A nanobody against a Sphingobium helix-turn-helix protein

A leucine on one of the target's helices, flanked by alanines and glycines, sits in the middle of the surface this nanobody (VHH) covers. The target is an HTH cro/C1-type domain-containing protein from Sphingobium, and the sequence shown may be just one domain of it.

Target: MTMLNNRDEGLSLTQTIANQTASGCKKMGLSLAQLALASAIDVERLHSIMDGKAKEITLREIAGLALGLGISPSVLLGDS

Starting nanobody: EVQLVESGGGLVQAGGSLRLSCVASGIKGSLELVAWYRQPPGNERDWVATIFGDKKPVADSVKGRFTVSRDNAKNTLYLQMNSLEPEDTATYYCWDALVDIWGQGTLVTVSS

A model of the two together, with the target as the first chain:
């Protein structure tokens, strides 16, 4: 995605989490199953998160993703 | 400010055991979102184990051999490593995800 209309405010929180999760998996070499274990999020829910289609992502899920990806919650939320 | 200090690493023969400690110093209460990672020589960091509420998941490669625990009174995270294999050789880091602080690491070398 190189066509952000506003770099400072171009992505929704849901899409930011999806992008950060996908990027983290690639960097760490994690399969979906490995991340599900590390994050304590079931695979189907994790799939929805990574597709940018998850509704009402919880603080518990954000914490789990951060722990499993080795990135802070603030980075996961786009505050990098 | 919070600092994380790992200890307990060293040289051990295959089949042996080690217990790693991670002591948080400074402002307490930062061990709510914590994990162990390891970095084998020449490789990327790998997730090892997490404490997350009531759940203490470990990576498949260490399941049944490693356990993680926490002593809140001592503000300390532990990693008990049993049945060590040469493939477990790595620098082990504890990480506090909330404040995004890593320890300096403790080297574990497992010889055959």

Residues are numbered sequentially along each chain, not by an antibody scheme. All structures and outcomes here are computed predictions, untested by experiment.

At the outset, the binder's Leu33 (CDR1), Thr50 and Phe52 (CDR2), and Trp95 (CDR3) surround that leucine, the target's Leu67. In the binder's framework, Tyr37 hydrogen-bonds to the backbone of the target's Leu67, Gly68 and Gly70, while Trp47 rests on the target's Leu37 and Ala38. Each step alters the current lead, the best design so far, and is compared with it.

1. What does P57A do in CDR2? It ranks worse, and the starting design remains the lead. The binder's Pro57 only grazes the target's Leu37 and Ala38, yet with alanine the complex cannot be modelled reliably. Such light contacts explain little, but proline restricts the backbone and may help shape the loop.

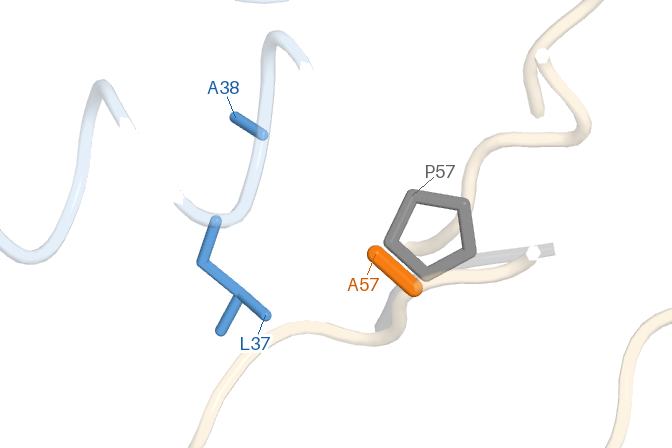
P57A beside the target's Leu37 and Ala38, with the old side chain in gray, the new one in orange and target residues in blue. Each close-up shows one of several predicted models, with close polar atoms joined by dashes; some don't hold up in repeat predictions, and the text doesn't count them.

2. How does W95N in CDR3 fare? It is predicted to weaken binding and is dropped. The binder's Trp95 spreads across the target's Ala66, Leu67, Gly70, Ile71 and Ser72, where a helix gives way to a loop. The variant has no dependable placement, plausibly because a small polar amide cannot replace that broad ring.

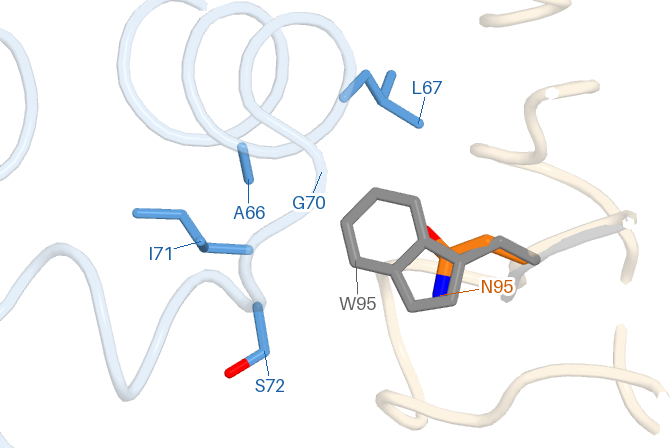
W95N laid onto the earlier design's pose, with the target's Ala66, Leu67, Gly70, Ile71 and Ser72.

3. What comes of F52I in CDR2? It brings a predicted gain and becomes the current lead. The binder's Phe52 reaches the target's Ala40, Arg60, Ala63, Gly64 and Leu67, whereas isoleucine here contacts only Arg60. Touching more residues does not guarantee a better fit, and the smaller side chain may sit more easily against the helix.

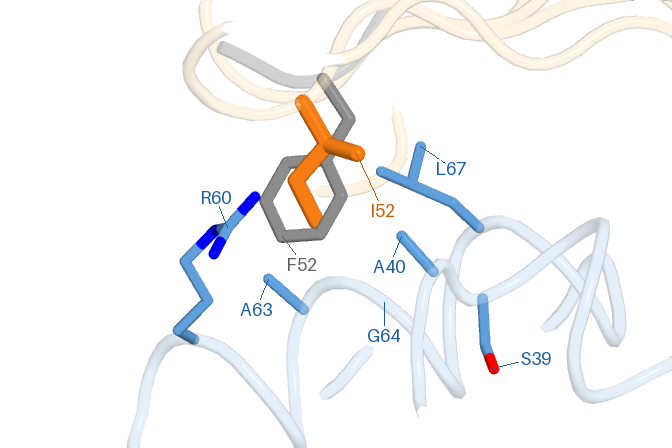
F52I with the target's Ala40, Arg60, Ala63, Gly64 and Leu67.

4. And I52V at the same position? This ranks worse, so isoleucine stays. Valine keeps the branch next to the backbone but is one carbon shorter, and it meets the target's Leu67 instead of Arg60. It may lack the reach to lie against the nonpolar stem of the arginine.

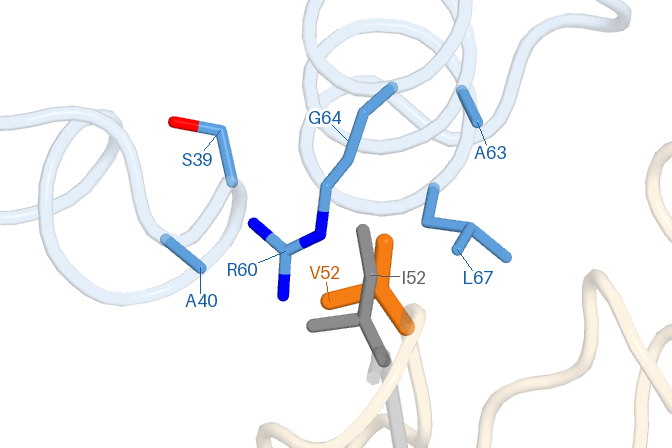
I52V near the target's Arg60, Ala63 and Leu67.

5. What happens with I52L/K56P, both in CDR2? The pair is a predicted loss and is set aside. The binder's Leu52, like valine, trades the target's Arg60 for Leu67, while position 56 makes no lasting contact as either lysine or proline. Leucine matches isoleucine in size, which hints that shape matters, though the proline could also be disturbing the loop.

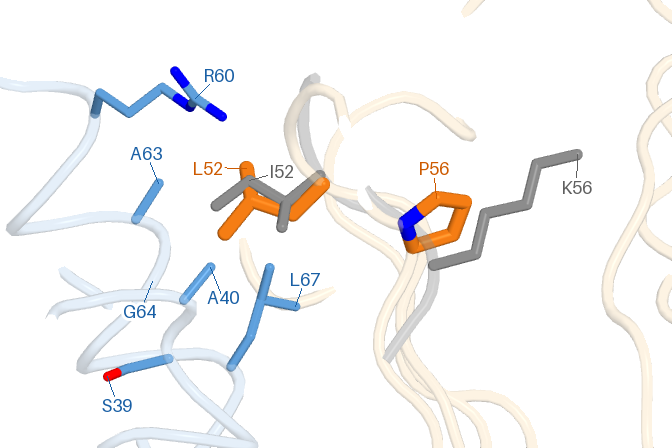
I52L/K56P, with the target's Ala40, Arg60 and Leu67 among the residues drawn.

6. How does P57A behave alongside Ile52? It ranks far worse and is not kept. Both proline and alanine touch the target's Leu37, but contacts shift elsewhere. The binder's Thr50 leaves the target's Leu67 and hydrogen-bonds to the backbone of Ala38, while the binder's Ile52 and Asp100 pick up the target's Ser39 and Pro73, respectively. These changes do not account for so large a loss, and altered loop geometry is again a possibility.

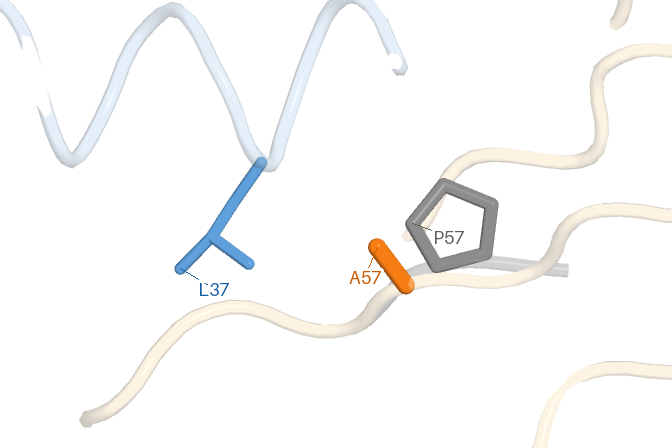
P57A next to the target's Leu37.

7. What is the effect of L33A in CDR1? It is predicted to strengthen binding and joins Ile52 in the current lead. The binder's Leu33 leans on the target's Ala63, while alanine meets Leu67 instead. The binder's Thr50 also gains a hydrogen bond to the target's Ala38 backbone, and the binder's Lys55 reaches the target's Ala40. Removing bulk may let CDR2 settle closer, though the same hydrogen bond appears in step 6 and so is no guarantee of a gain.

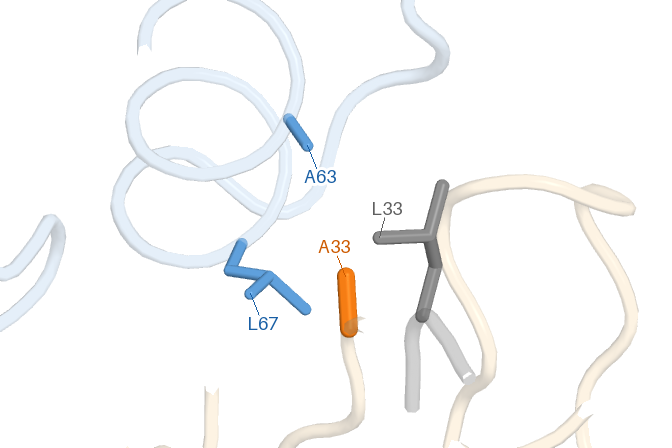
L33A facing the target's Ala63 and Leu67.

8. Where does P57N leave the design? It ranks about the same, and the lead keeps its proline. The binder's Asn57 preserves the contact with the target's Leu37 and adds a hydrogen bond to that residue's backbone. The bond may offset the loss of proline's rigidity, which an alanine side chain cannot do.

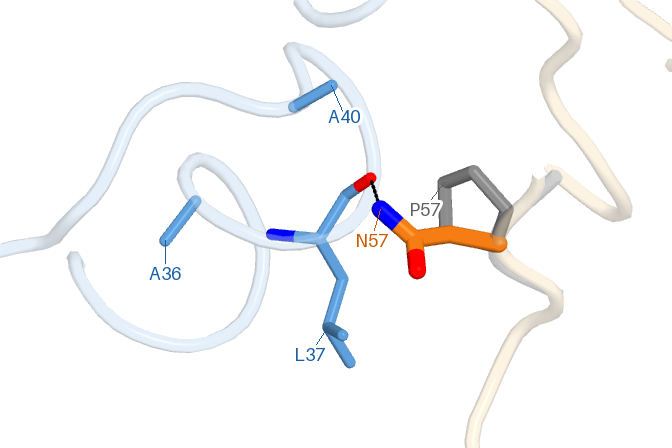
P57N with the target's Ala36, Leu37 and Ala40.

9. What follows from T50H/A97W, in CDR2 and CDR3? The result is a large predicted loss, and neither is kept. The binder's His50 retains the hydrogen bond to the target's Ala38 and presses on Ala38 and Leu67. Where the binder's Ala97 meets only the target's Leu67, tryptophan also covers Ile62, Ala63, Ala66, Ser72 and Pro73 and hydrogen-bonds to the Ile71 backbone. Meanwhile the binder's Ala33 and Ile52 lose Leu67, suggesting that one or both larger residues crowd their neighbours away.

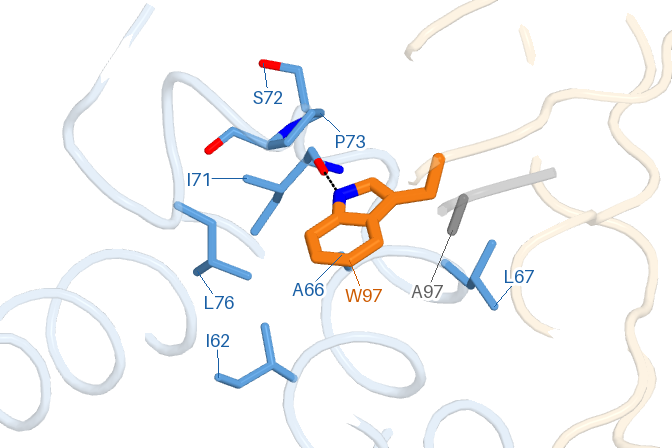
A97W among the target's Ile62, Ala66, Leu67, Ile71, Ser72 and Pro73.

10. How about T50I/L98F, in the same two loops? This pair ranks far worse, leaving the lead unchanged. The binder's Ile50 touches the target's Ala38 and Leu67 but has no hydroxyl for the bond to Ala38. The binder's Phe98 firms up leucine's faint contact with the target's Ala63, while the binder's Tyr37 loses its hydrogen bond to the target's Gly68. Added nonpolar contact apparently fails to repay the lost bonds, though the two substitutions cannot be judged separately.

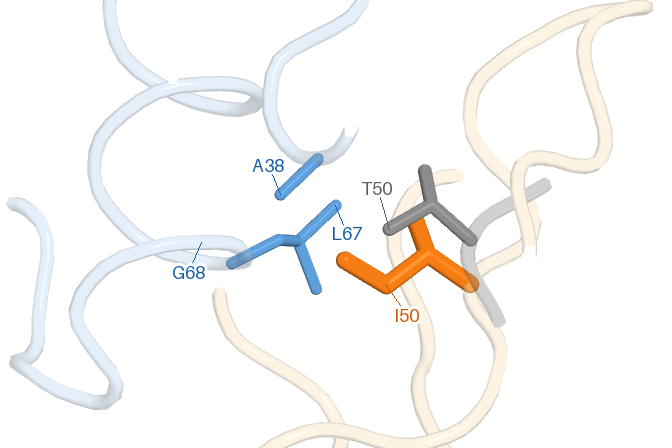
T50I beside the target's Ala38, Leu67 and Gly68.

11. What does V58E/D100N change? It is predicted to weaken binding and is discarded. The binder's position 58 in CDR2 still only brushes the target's Leu37, and position 100 in CDR3 still rests on the target's Ser72. One negative charge is added and another removed, but the unchanged contacts leave the loss unexplained.

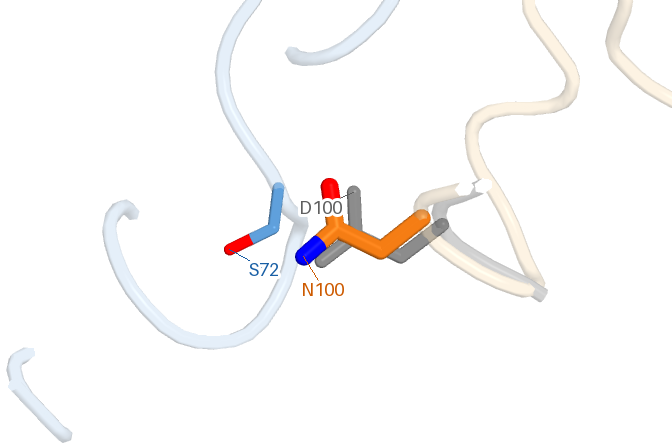
D100N next to the target's Ser72.

12. What about I52P in CDR2? It ranks far worse, and isoleucine is retained. In the current lead, the binder's Ile52 spans the target's Arg60, Ala63 and Leu67, whereas the proline variant cannot be placed with confidence. Proline has less reach and no backbone NH, so it may both vacate the patch and distort the loop.

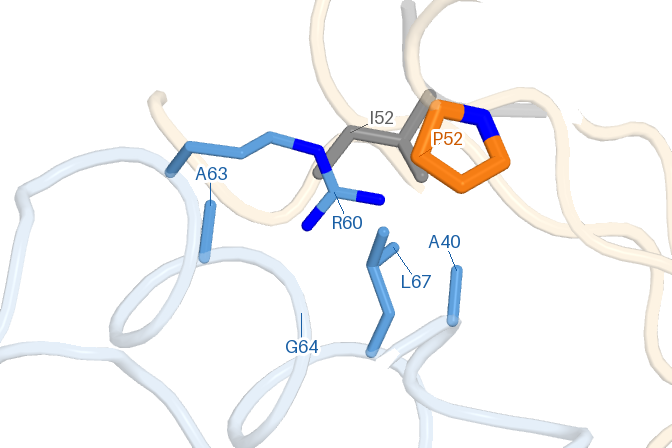
I52P with the target's Ala40, Arg60, Ala63, Gly64 and Leu67.

13. How does T50M/K55L in CDR2 turn out? It gives a large predicted loss and is not adopted. In the lead, the binder's Thr50 bonds to the target's Ala38 backbone and the binder's Lys55 lies against the target's Ala40. The variant yields no trustworthy complex. Methionine's side chain cannot donate threonine's hydrogen bond, but the leucine may share the blame.

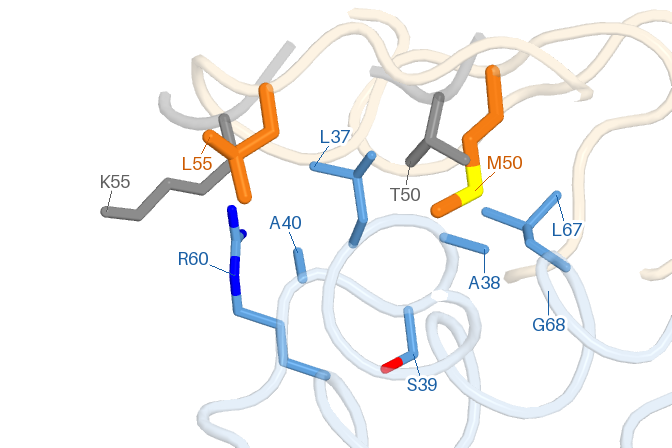
T50M/K55L near the target's Leu37, Ala38, Ala40 and Leu67.

14. What results from V34L/P57F, in CDR1 and CDR2? The design ranks far worse, so the lead stands. The binder's Val34 just skims the target's Leu67 and the binder's Pro57 sits against the target's Leu37. With both enlarged, the binding arrangement becomes uncertain. Leucine could disturb the nanobody's own packing, or phenylalanine could be too bulky beside Leu37.

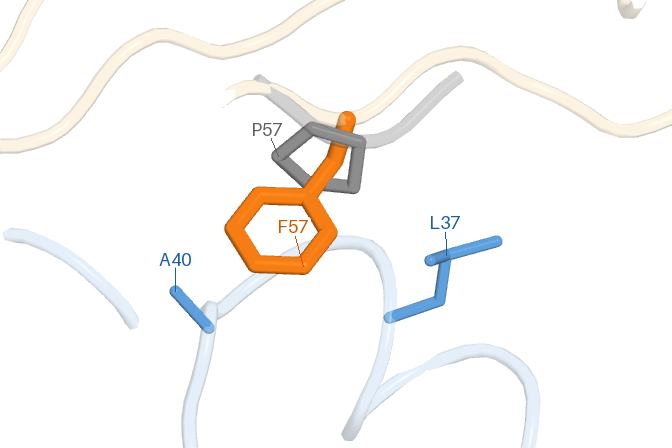
P57F beside the target's Leu37 and Ala40.

15. What does A33V/K55M do in CDR1 and CDR2? It is a predicted loss and is not carried forward. The binder's Val33 adds the target's Ala63 to alanine's contact with Leu67, and the binder's Met55 touches the target's Ala40 just as lysine does. The result fits a preference for little bulk at 33, as in step 7, but removing lysine's charge could matter too.

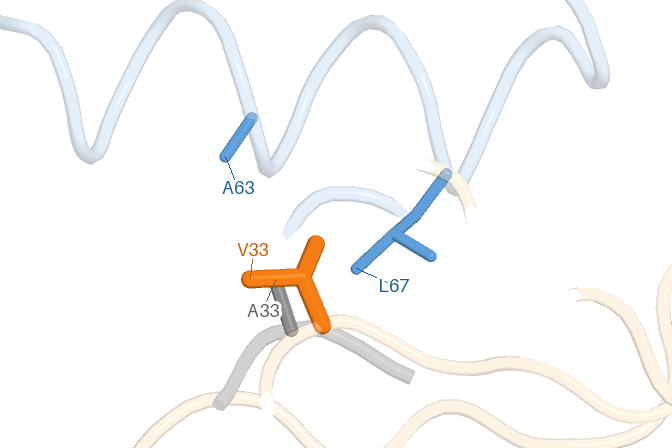
A33V facing the target's Ala63 and Leu67.

16. How does P57N/A97V, in CDR2 and CDR3, compare? It ranks better and becomes the current lead. The binder's Asn57 again touches the target's Leu37 and bonds to its backbone. The binder's Val97 extends alanine's contact with the target's Leu67 to Ala63, Ala66 and Pro73, although the binder's Ala33 loses Leu67. Since P57N alone changes little in this lead, the gain probably comes from valine filling that nonpolar patch, perhaps helped by the pairing.

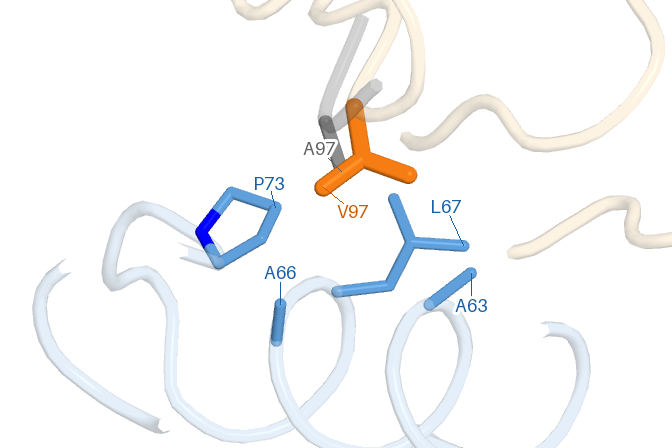
A97V with the target's Ala63, Ala66, Leu67 and Pro73.

The best design overall carries L33A/F52I/P57N/A97V. It ranks far better than the start, and its interface is predicted with confidence.

Final nanobody: EVQLVESGGGLVQAGGSLRLSCVASGIKGSLEAVAWYRQPPGNERDWVATIIGDKKNVADSVKGRFTVSRDNAKNTLYLQMNSLEPEDTATYYCWDVLVDIWGQGTLVTVSS

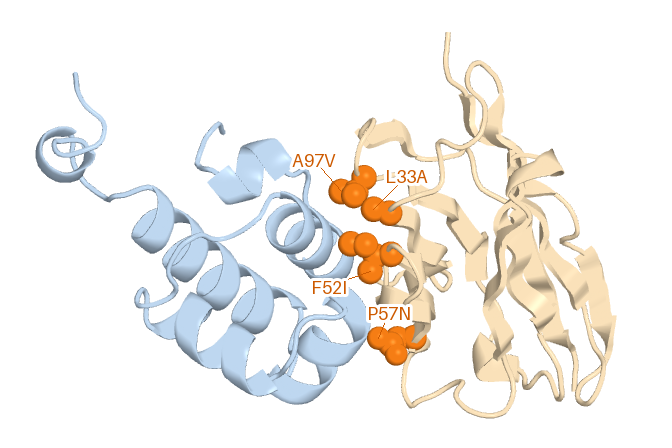
The whole final complex, with the target in pale blue, the binder in pale orange and side chains that differ from the start as orange spheres.

What does this target want from a binder? The predictions favor closely fitted nonpolar side chains around the target's Leu67. On the binder, that means a broad ring at 95 over the end of the helix, isoleucine at 52 along the target's Arg60, Ala63 and Leu67, and probably valine at 97 toward the target's Ala66 and Pro73. A small alanine suits binder position 33.

The modelled hydrogen bonds go to the target's backbone. The binder's Tyr37 serves Leu67, Gly68 and Gly70, its Thr50 serves Ala38, and its Asn57 serves Leu37, although proline does about as well at 57. The binder's Trp47, Lys55 and Asp100 complete the contact surface.

The predictions disfavor asparagine at binder position 95, alanine at 57, and valine, proline or a return to phenylalanine at 52. Every design replacing Thr50 ranks far worse, as does each that introduces an aromatic ring at 57, 97 or 98, though all of these carry two substitutions. On this largely nonpolar surface, the predictions favor fit over bulk or extra contacts.